Interviewer: A tyrosine stands out on the helical face of our target, the ribonuclease VapC from Acidimicrobiia.

The target sequence: MSAWPNCVAMSGDQWFLDASAFIKLLVAEPESEELVRLTDGSPLASSDLLRTEARRAVARQPAYVMRSCDELLAGVHKVRLTPALLDRAGRIPGPGLRSLHAIYVACAEQLGDDLAGFVSYDSRQLAAARELGIRTASPGVL

The starting nanobody: QVQLQESGGGLVQAGGSLRLSCAASGSISSLLTRGWYRQAPGKQREFVAISVYNVTSYAGSVKGRFTISRDNAKNTVYLQMNSLEPEDTAVYYCNVGVFGQEYWGQGTQVTVSA

Predicted complex (target, then binder):
Amino acid sequence: MSAWPNCVAMSGDQWFLDASAFIKLLVAEPESEELVRLTDGSPLASSDLLRTEARRAVARQPAYVMRSCDELLAGVHKVRLTPALLDRAGRIPGPGLRSLHAIYVACAEQLGDDLAGFVSYDSRQLAAARELGIRTASPGVL
Amino acid sequence: QVQLQESGGGLVQAGGSLRLSCAASGSISSLLTRGWYRQAPGKQREFVAISVYNVTSYAGSVKGRFTISRDNAKNTVYLQMNSLEPEDTAVYYCNVGVFGQEYWGQGTQVTVSA
């Protein structure tokens, strides 16, 4: 009955990254090569939370990593955290979905037709995004 | 351990062009952050260009004249320098980030004569 989505079902070209996925573009991890391959040539999106989370995550890295973080962040479209978005994030279903993960999912939901997919490596965040009809990906995971 | 070797420097007249190369030893999948810096005599090392993933950024003094690029198959990063000015005279260093570690090349001299 329901077919898996064809190219016709995809309407946007932005890949949405949470903080853990974004860090894989700065610090080489096992998943980094496949993430780069998936997102190469595409615009990147995330939440305004990324401004803080990414920098906190690389704070103990060598100084050039922070410089690289600043430059990559400048090129990412970031969804603003309005009261309406935060209210929506608080209502996203999913037992055990933590607040920051819910905020990223709400940001991705707001982009709607602009989004190619939501990159995450957290099982609860992925489940929540799928329940909302958001295409998901976890490049490099076997 | 990653080792970097710059090449392509030299003497060129103002208005000319040079292409710098920086070849890296090691796995291609590890070259996520690449940059070029330069140091003129008696001055501090300064940023020229950086490439992180698909984002590039340039120092204001070189934007529009310099282009950073790479060839992942050869583990090589490039700096194309056009419309060179005497103020571009410096030793140019490549810099790469690999698995949270930073590596620097030995440098290549660029001299731009009036």

Designer: Numbering runs sequentially along each chain, with no antibody scheme. All structures and binding effects here are computed estimates, untested by experiment.

Interviewer: In CDR2, binder Tyr53 lies against target Leu25, Val36, Leu44 and Leu72 and hydrogen-bonds to Thr39. What does Y53R do to binding?

Designer: Nothing notable; predicted binding holds steady, so Tyr53 stays. Arginine keeps only the Leu72 contact but hydrogen-bonds to the target's Ser42 backbone. That bond, and added contacts from binder Phe99, may offset the losses.

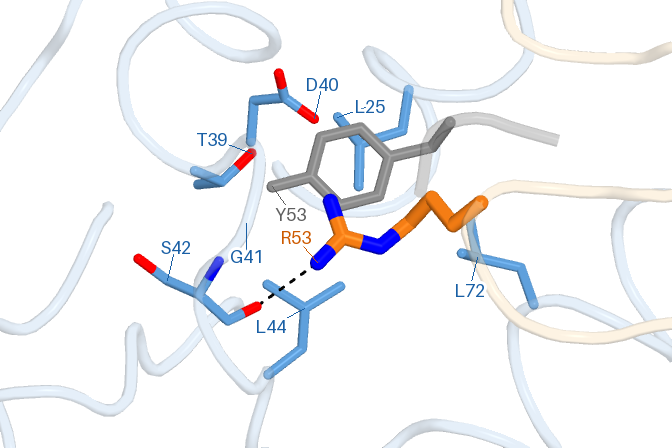
Y53R near target Leu25, Thr39, Ser42 and Leu72, with the old side chain gray, the new one orange and target residues blue. Throughout, dashed lines are the polar contacts of just the one model drawn; some don't hold up in repeat predictions, and the text doesn't count them.

Interviewer: Binder Glu102, in CDR3, rests on that target tyrosine, Tyr64. Does E102H reduce binding?

Designer: Yes, the prediction is that it does. No reliable bound structure emerges, leaving the cause uncertain, though losing an acid near target Arg67 could matter.

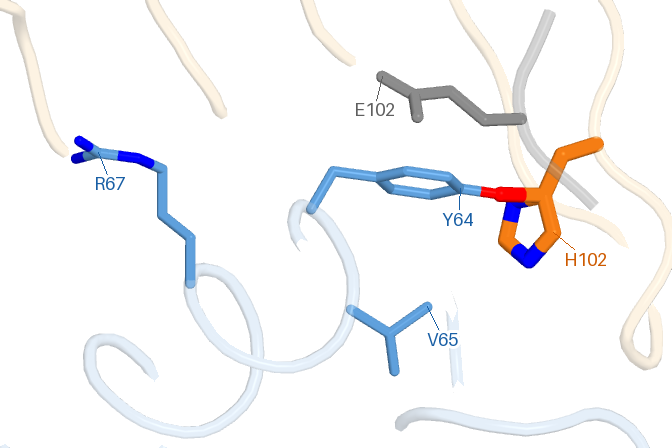
E102H beside target Tyr64, Val65 and Arg67.

Interviewer: Back to binder Tyr53, among the target's leucines and Thr39. Would Y53D be considered affinity-maturing?

Designer: No, it erodes predicted affinity. The model can't place this variant with confidence. A short acid probably suits neither the greasy patch nor nearby target Asp40.

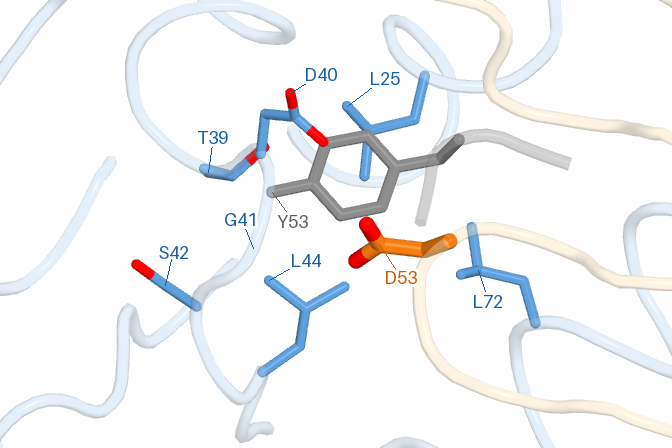
Y53D with target Leu25, Thr39, Asp40 and Leu72.

Interviewer: In that same patch, is Y53H something I'd regret ordering?

Designer: No, modelled binding improves greatly, and this becomes the running best. Histidine still hydrogen-bonds to target Thr39 and touches Leu44 and Leu72, while binder Asn54 gains bonds to the target backbone at Gly41 and Ser42. The smaller ring may let the loop seat better.

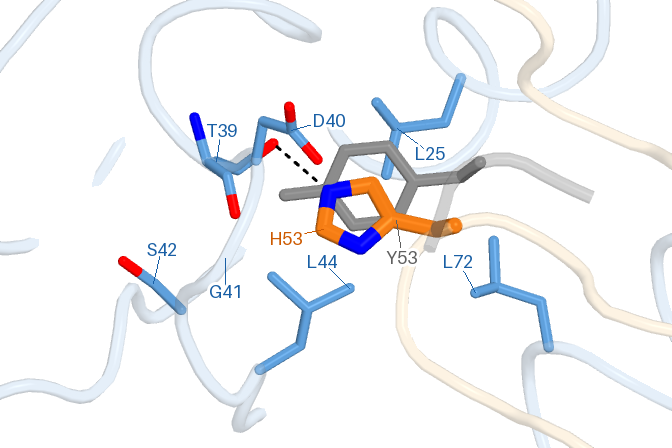
Y53H with target Thr39, Gly41, Ser42, Leu44 and Leu72.

Interviewer: Next door, binder Val52 touches target Ser68 and Leu72. Say what V52I does to the interaction.

Designer: It loosens the predicted interaction. Isoleucine adds contact with target Glu71, but binder Val55 comes off Leu72. Extra bulk seems to nudge the loop aside.

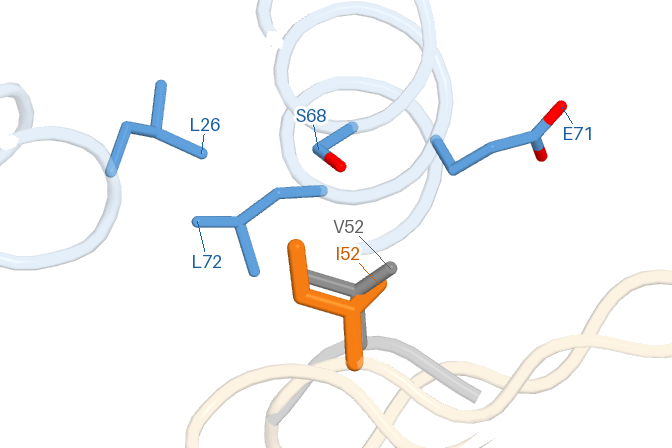
V52I among target Leu26, Ser68, Glu71 and Leu72.

Interviewer: Binder Val96, at the base of CDR3, has no lasting target contact. Does the nanobody bind better with V96M?

Designer: No, it's expected to bind worse. Methionine doesn't engage the target either, and binder Asn54 loses its bond to target Gly41. The effect looks indirect, and the contacts don't reveal its cause.

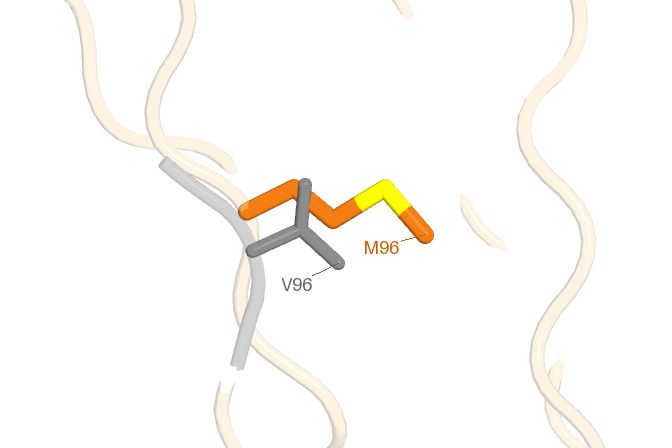
V96M, with no target residue near enough to draw.

Interviewer: In the running best, binder Glu102 touches target Tyr64 and also forms a salt bridge with Arg67. What does E102L do?

Designer: It weakens computed binding. Leucine keeps the Tyr64 contact but can't pair with Arg67. Since histidine also fares worse here, the negative charge is probably what counts.

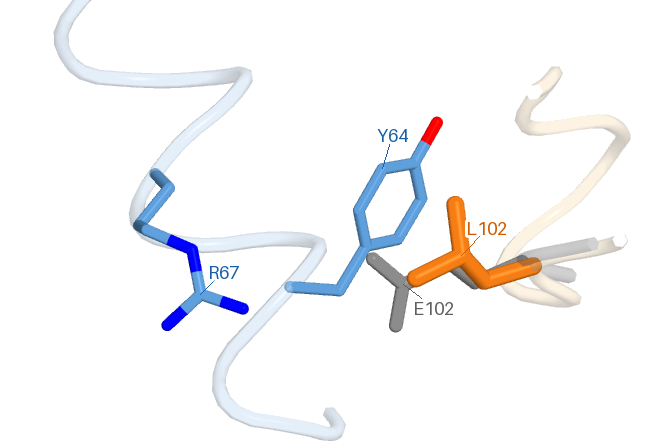
E102L beside target Tyr64 and Arg67.

Interviewer: Binder Gly97, in CDR3, only grazes target Tyr64. Does G97I reduce binding?

Designer: No, predicted binding holds, and the glycine stays. Isoleucine settles against Tyr64, so there's apparently room, but filling it brings no clear benefit.

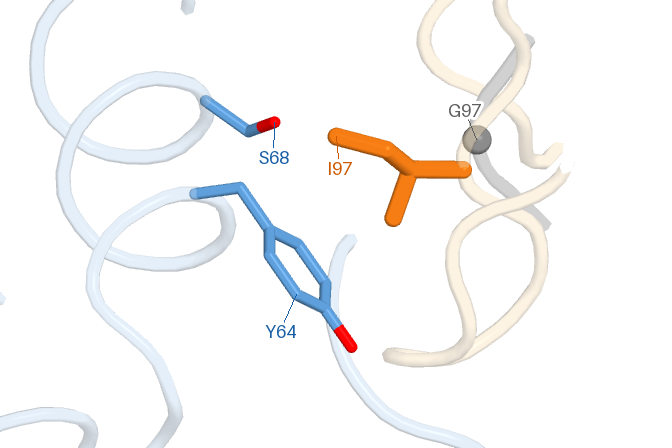
G97I near target Tyr64 and Ser68.

Interviewer: Binder Asn54 hydrogen-bonds to the target backbone at Gly41 and Ser42. Would N54D mature affinity?

Designer: No, modelled affinity drops. Those bonds vanish, and binder Val55 leaves target Leu72. Aspartate lacks the amide's hydrogen-bond donor and sits near target Asp40, where repulsion is likely.

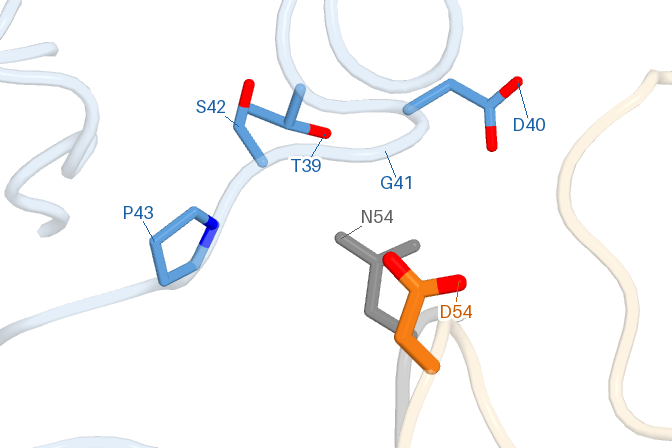
N54D facing target Asp40, Gly41 and Ser42.

Interviewer: Binder Ser57, in CDR2, hydrogen-bonds to target Glu71. Would I regret ordering S57Y?

Designer: Probably; predicted binding gets much worse. Tyrosine leans on Glu71 and bonds to its backbone, while binder Val55 loses target Leu72. The ring may be too large for the spot.

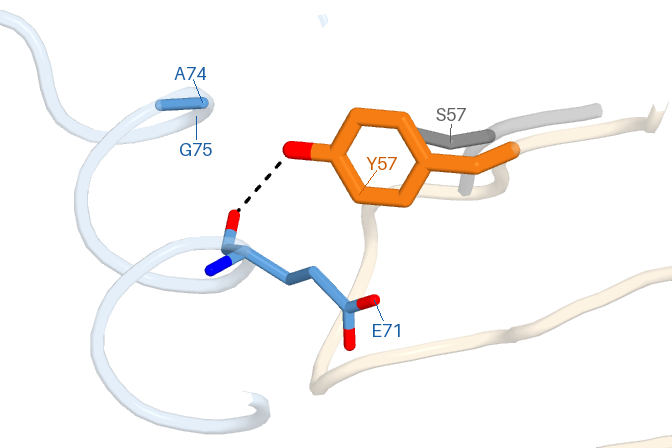
S57Y beside target Glu71, Ala74 and Gly75.

Interviewer: Binder Phe99, in CDR3, covers target Val27, Ala28, Ser32, Glu33 and Val36. Say what F99N does to the interaction.

Designer: It tightens it in the model, giving a new running best that retains His53. Asparagine merely brushes target Tyr64, and binder Asn54 loses its bond to Gly41. But Leu31, from the binder's CDR1, moves onto target Val27, Ala28 and Ser32. Removing the ring plausibly frees that surface for a better-fitting side chain.

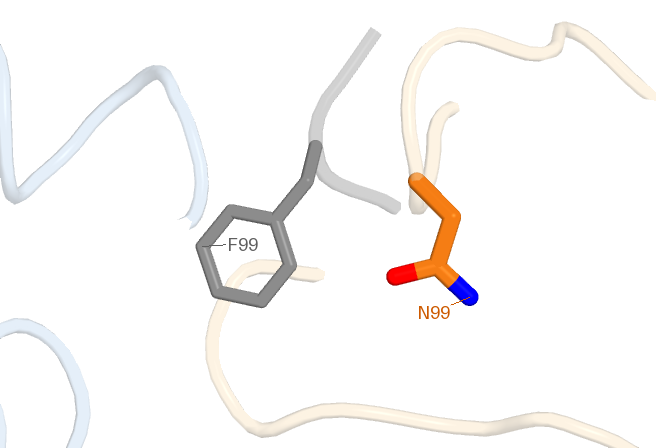
F99N, with the old binder laid onto the new pose and no target residue close enough to draw.

Interviewer: Return to binder Val52, on target Ser68 and Leu72. Is binding better with V52L?

Designer: No, it's predicted to be far worse. Leucine keeps Leu72 but trades Ser68 for target Leu26. Binder Leu31 loses target Val27, and binder Val55 loses Gly75. As with isoleucine, a larger side chain seems to displace its neighbours.

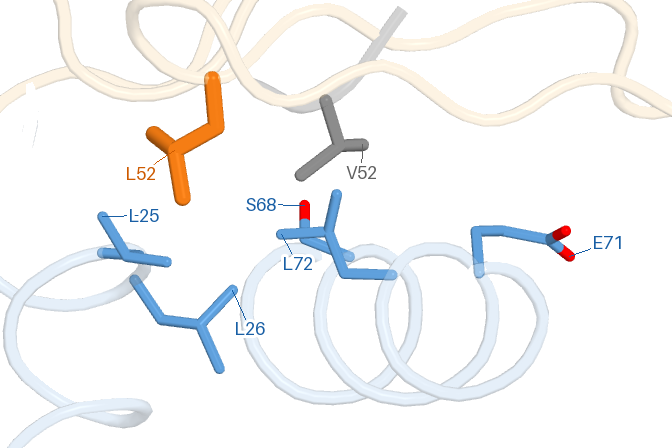
V52L among target Leu26, Ser68 and Leu72.

Interviewer: Binder Gly100, in CDR3, hydrogen-bonds to target Tyr64 through its backbone. What does G100L do to binding?

Designer: It strengthens predicted binding and joins the running best. The backbone bond survives, and leucine reaches target Val27 and Pro62, likely covering nonpolar surface that glycine leaves bare. Binder Asn54 also gains a bond to the target's Thr39 backbone.

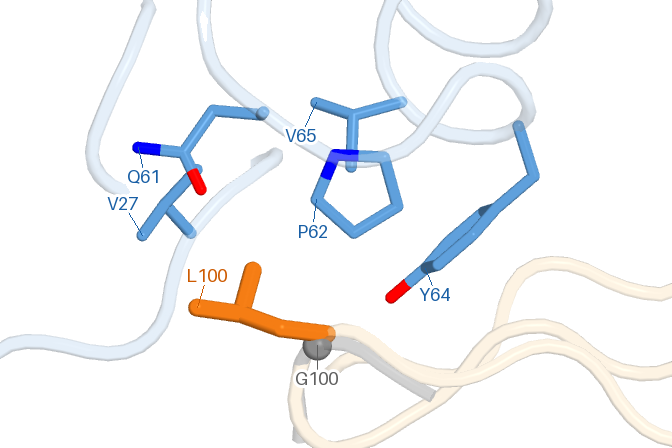
G100L with target Val27, Pro62 and Tyr64.

Interviewer: Binder Ile50, in CDR2, lies against target Glu71. Does I50Q reduce binding?

Designer: Yes, by the model's estimate. Glutamine adds a hydrogen bond to Glu71, but binder Leu31 leaves target Leu25, Val27 and Ala28, with binder Leu32 partly replacing it. The bond apparently doesn't pay for that rearrangement.

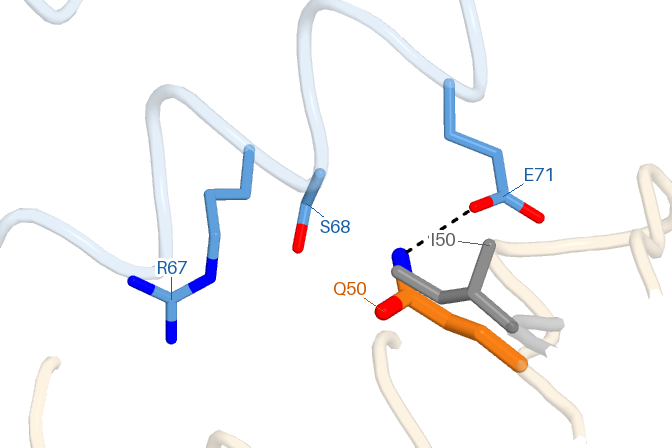
I50Q near target Arg67, Ser68 and Glu71.

Interviewer: Take binder Ser57 again, bonded to target Glu71. Would S57L count as affinity-maturing?

Designer: No, computed affinity falls sharply, and no trustworthy complex emerges. Leucine's side chain can't hydrogen-bond, and together with the tyrosine result, this suggests the position needs something small and polar.

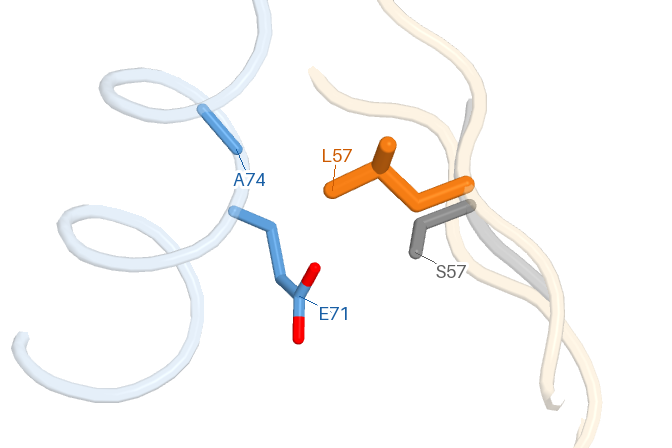
S57L beside target Glu71 and Ala74.

Interviewer: Binder Leu31 sits on target Leu25, Val27, Ala28 and Ser32. Is L31F one I'd regret ordering?

Designer: Probably; expected binding gets worse. Phenylalanine finds no stable contact, binder Leu32 takes over Val27 and Ala28, and binder Asn54 loses its bond to target Thr39. The rigid ring presumably fits less well than leucine.

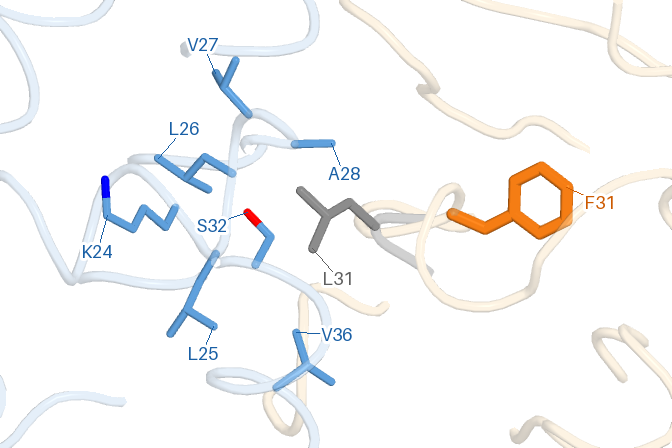
L31F near target Leu25, Val27, Ala28 and Ser32.

Interviewer: Which design comes out best overall?

Designer: Y53H+F99N+G100L, which has a confidently modelled interface and is predicted to bind far better than the start.

Its sequence: QVQLQESGGGLVQAGGSLRLSCAASGSISSLLTRGWYRQAPGKQREFVAISVHNVTSYAGSVKGRFTISRDNAKNTVYLQMNSLEPEDTAVYYCNVGVNLQEYWGQGTQVTVSA

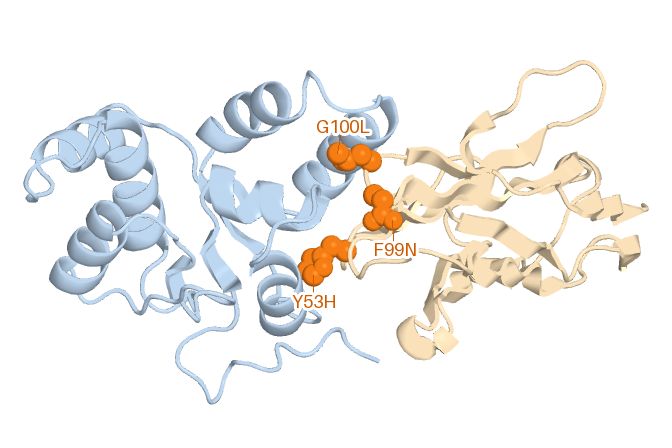
The final complex, with the target pale blue, the binder pale orange and the substituted side chains as orange spheres.

Interviewer: So what does this target want from a binder?

Designer: The predictions favor closely sized side chains on its nonpolar patches. Binder His53 fits against target Leu25, Val36 and Leu72 while bonding to Thr39, with compact valines at 52 and 55 also on Leu72. Leucines suit binder positions 31 and 100, both touching target Val27, and asparagine at 99 appears to leave Leu31 room. Binder Ile50 suits the flank of target Glu71.

On the polar side, they favor binder Asn54 against the target backbone, Ser57 bonded to target Glu71, and Glu102 paired with target Arg67. Target Tyr64 takes backbone bonds from binder Val98 and Leu100, and target Asp40 pairs with the binder's framework Arg70.

They argue against acids at binder positions 53 and 54, extra bulk at 31, 52, 57 or 96, glutamine at 50, and giving up the charge at 102.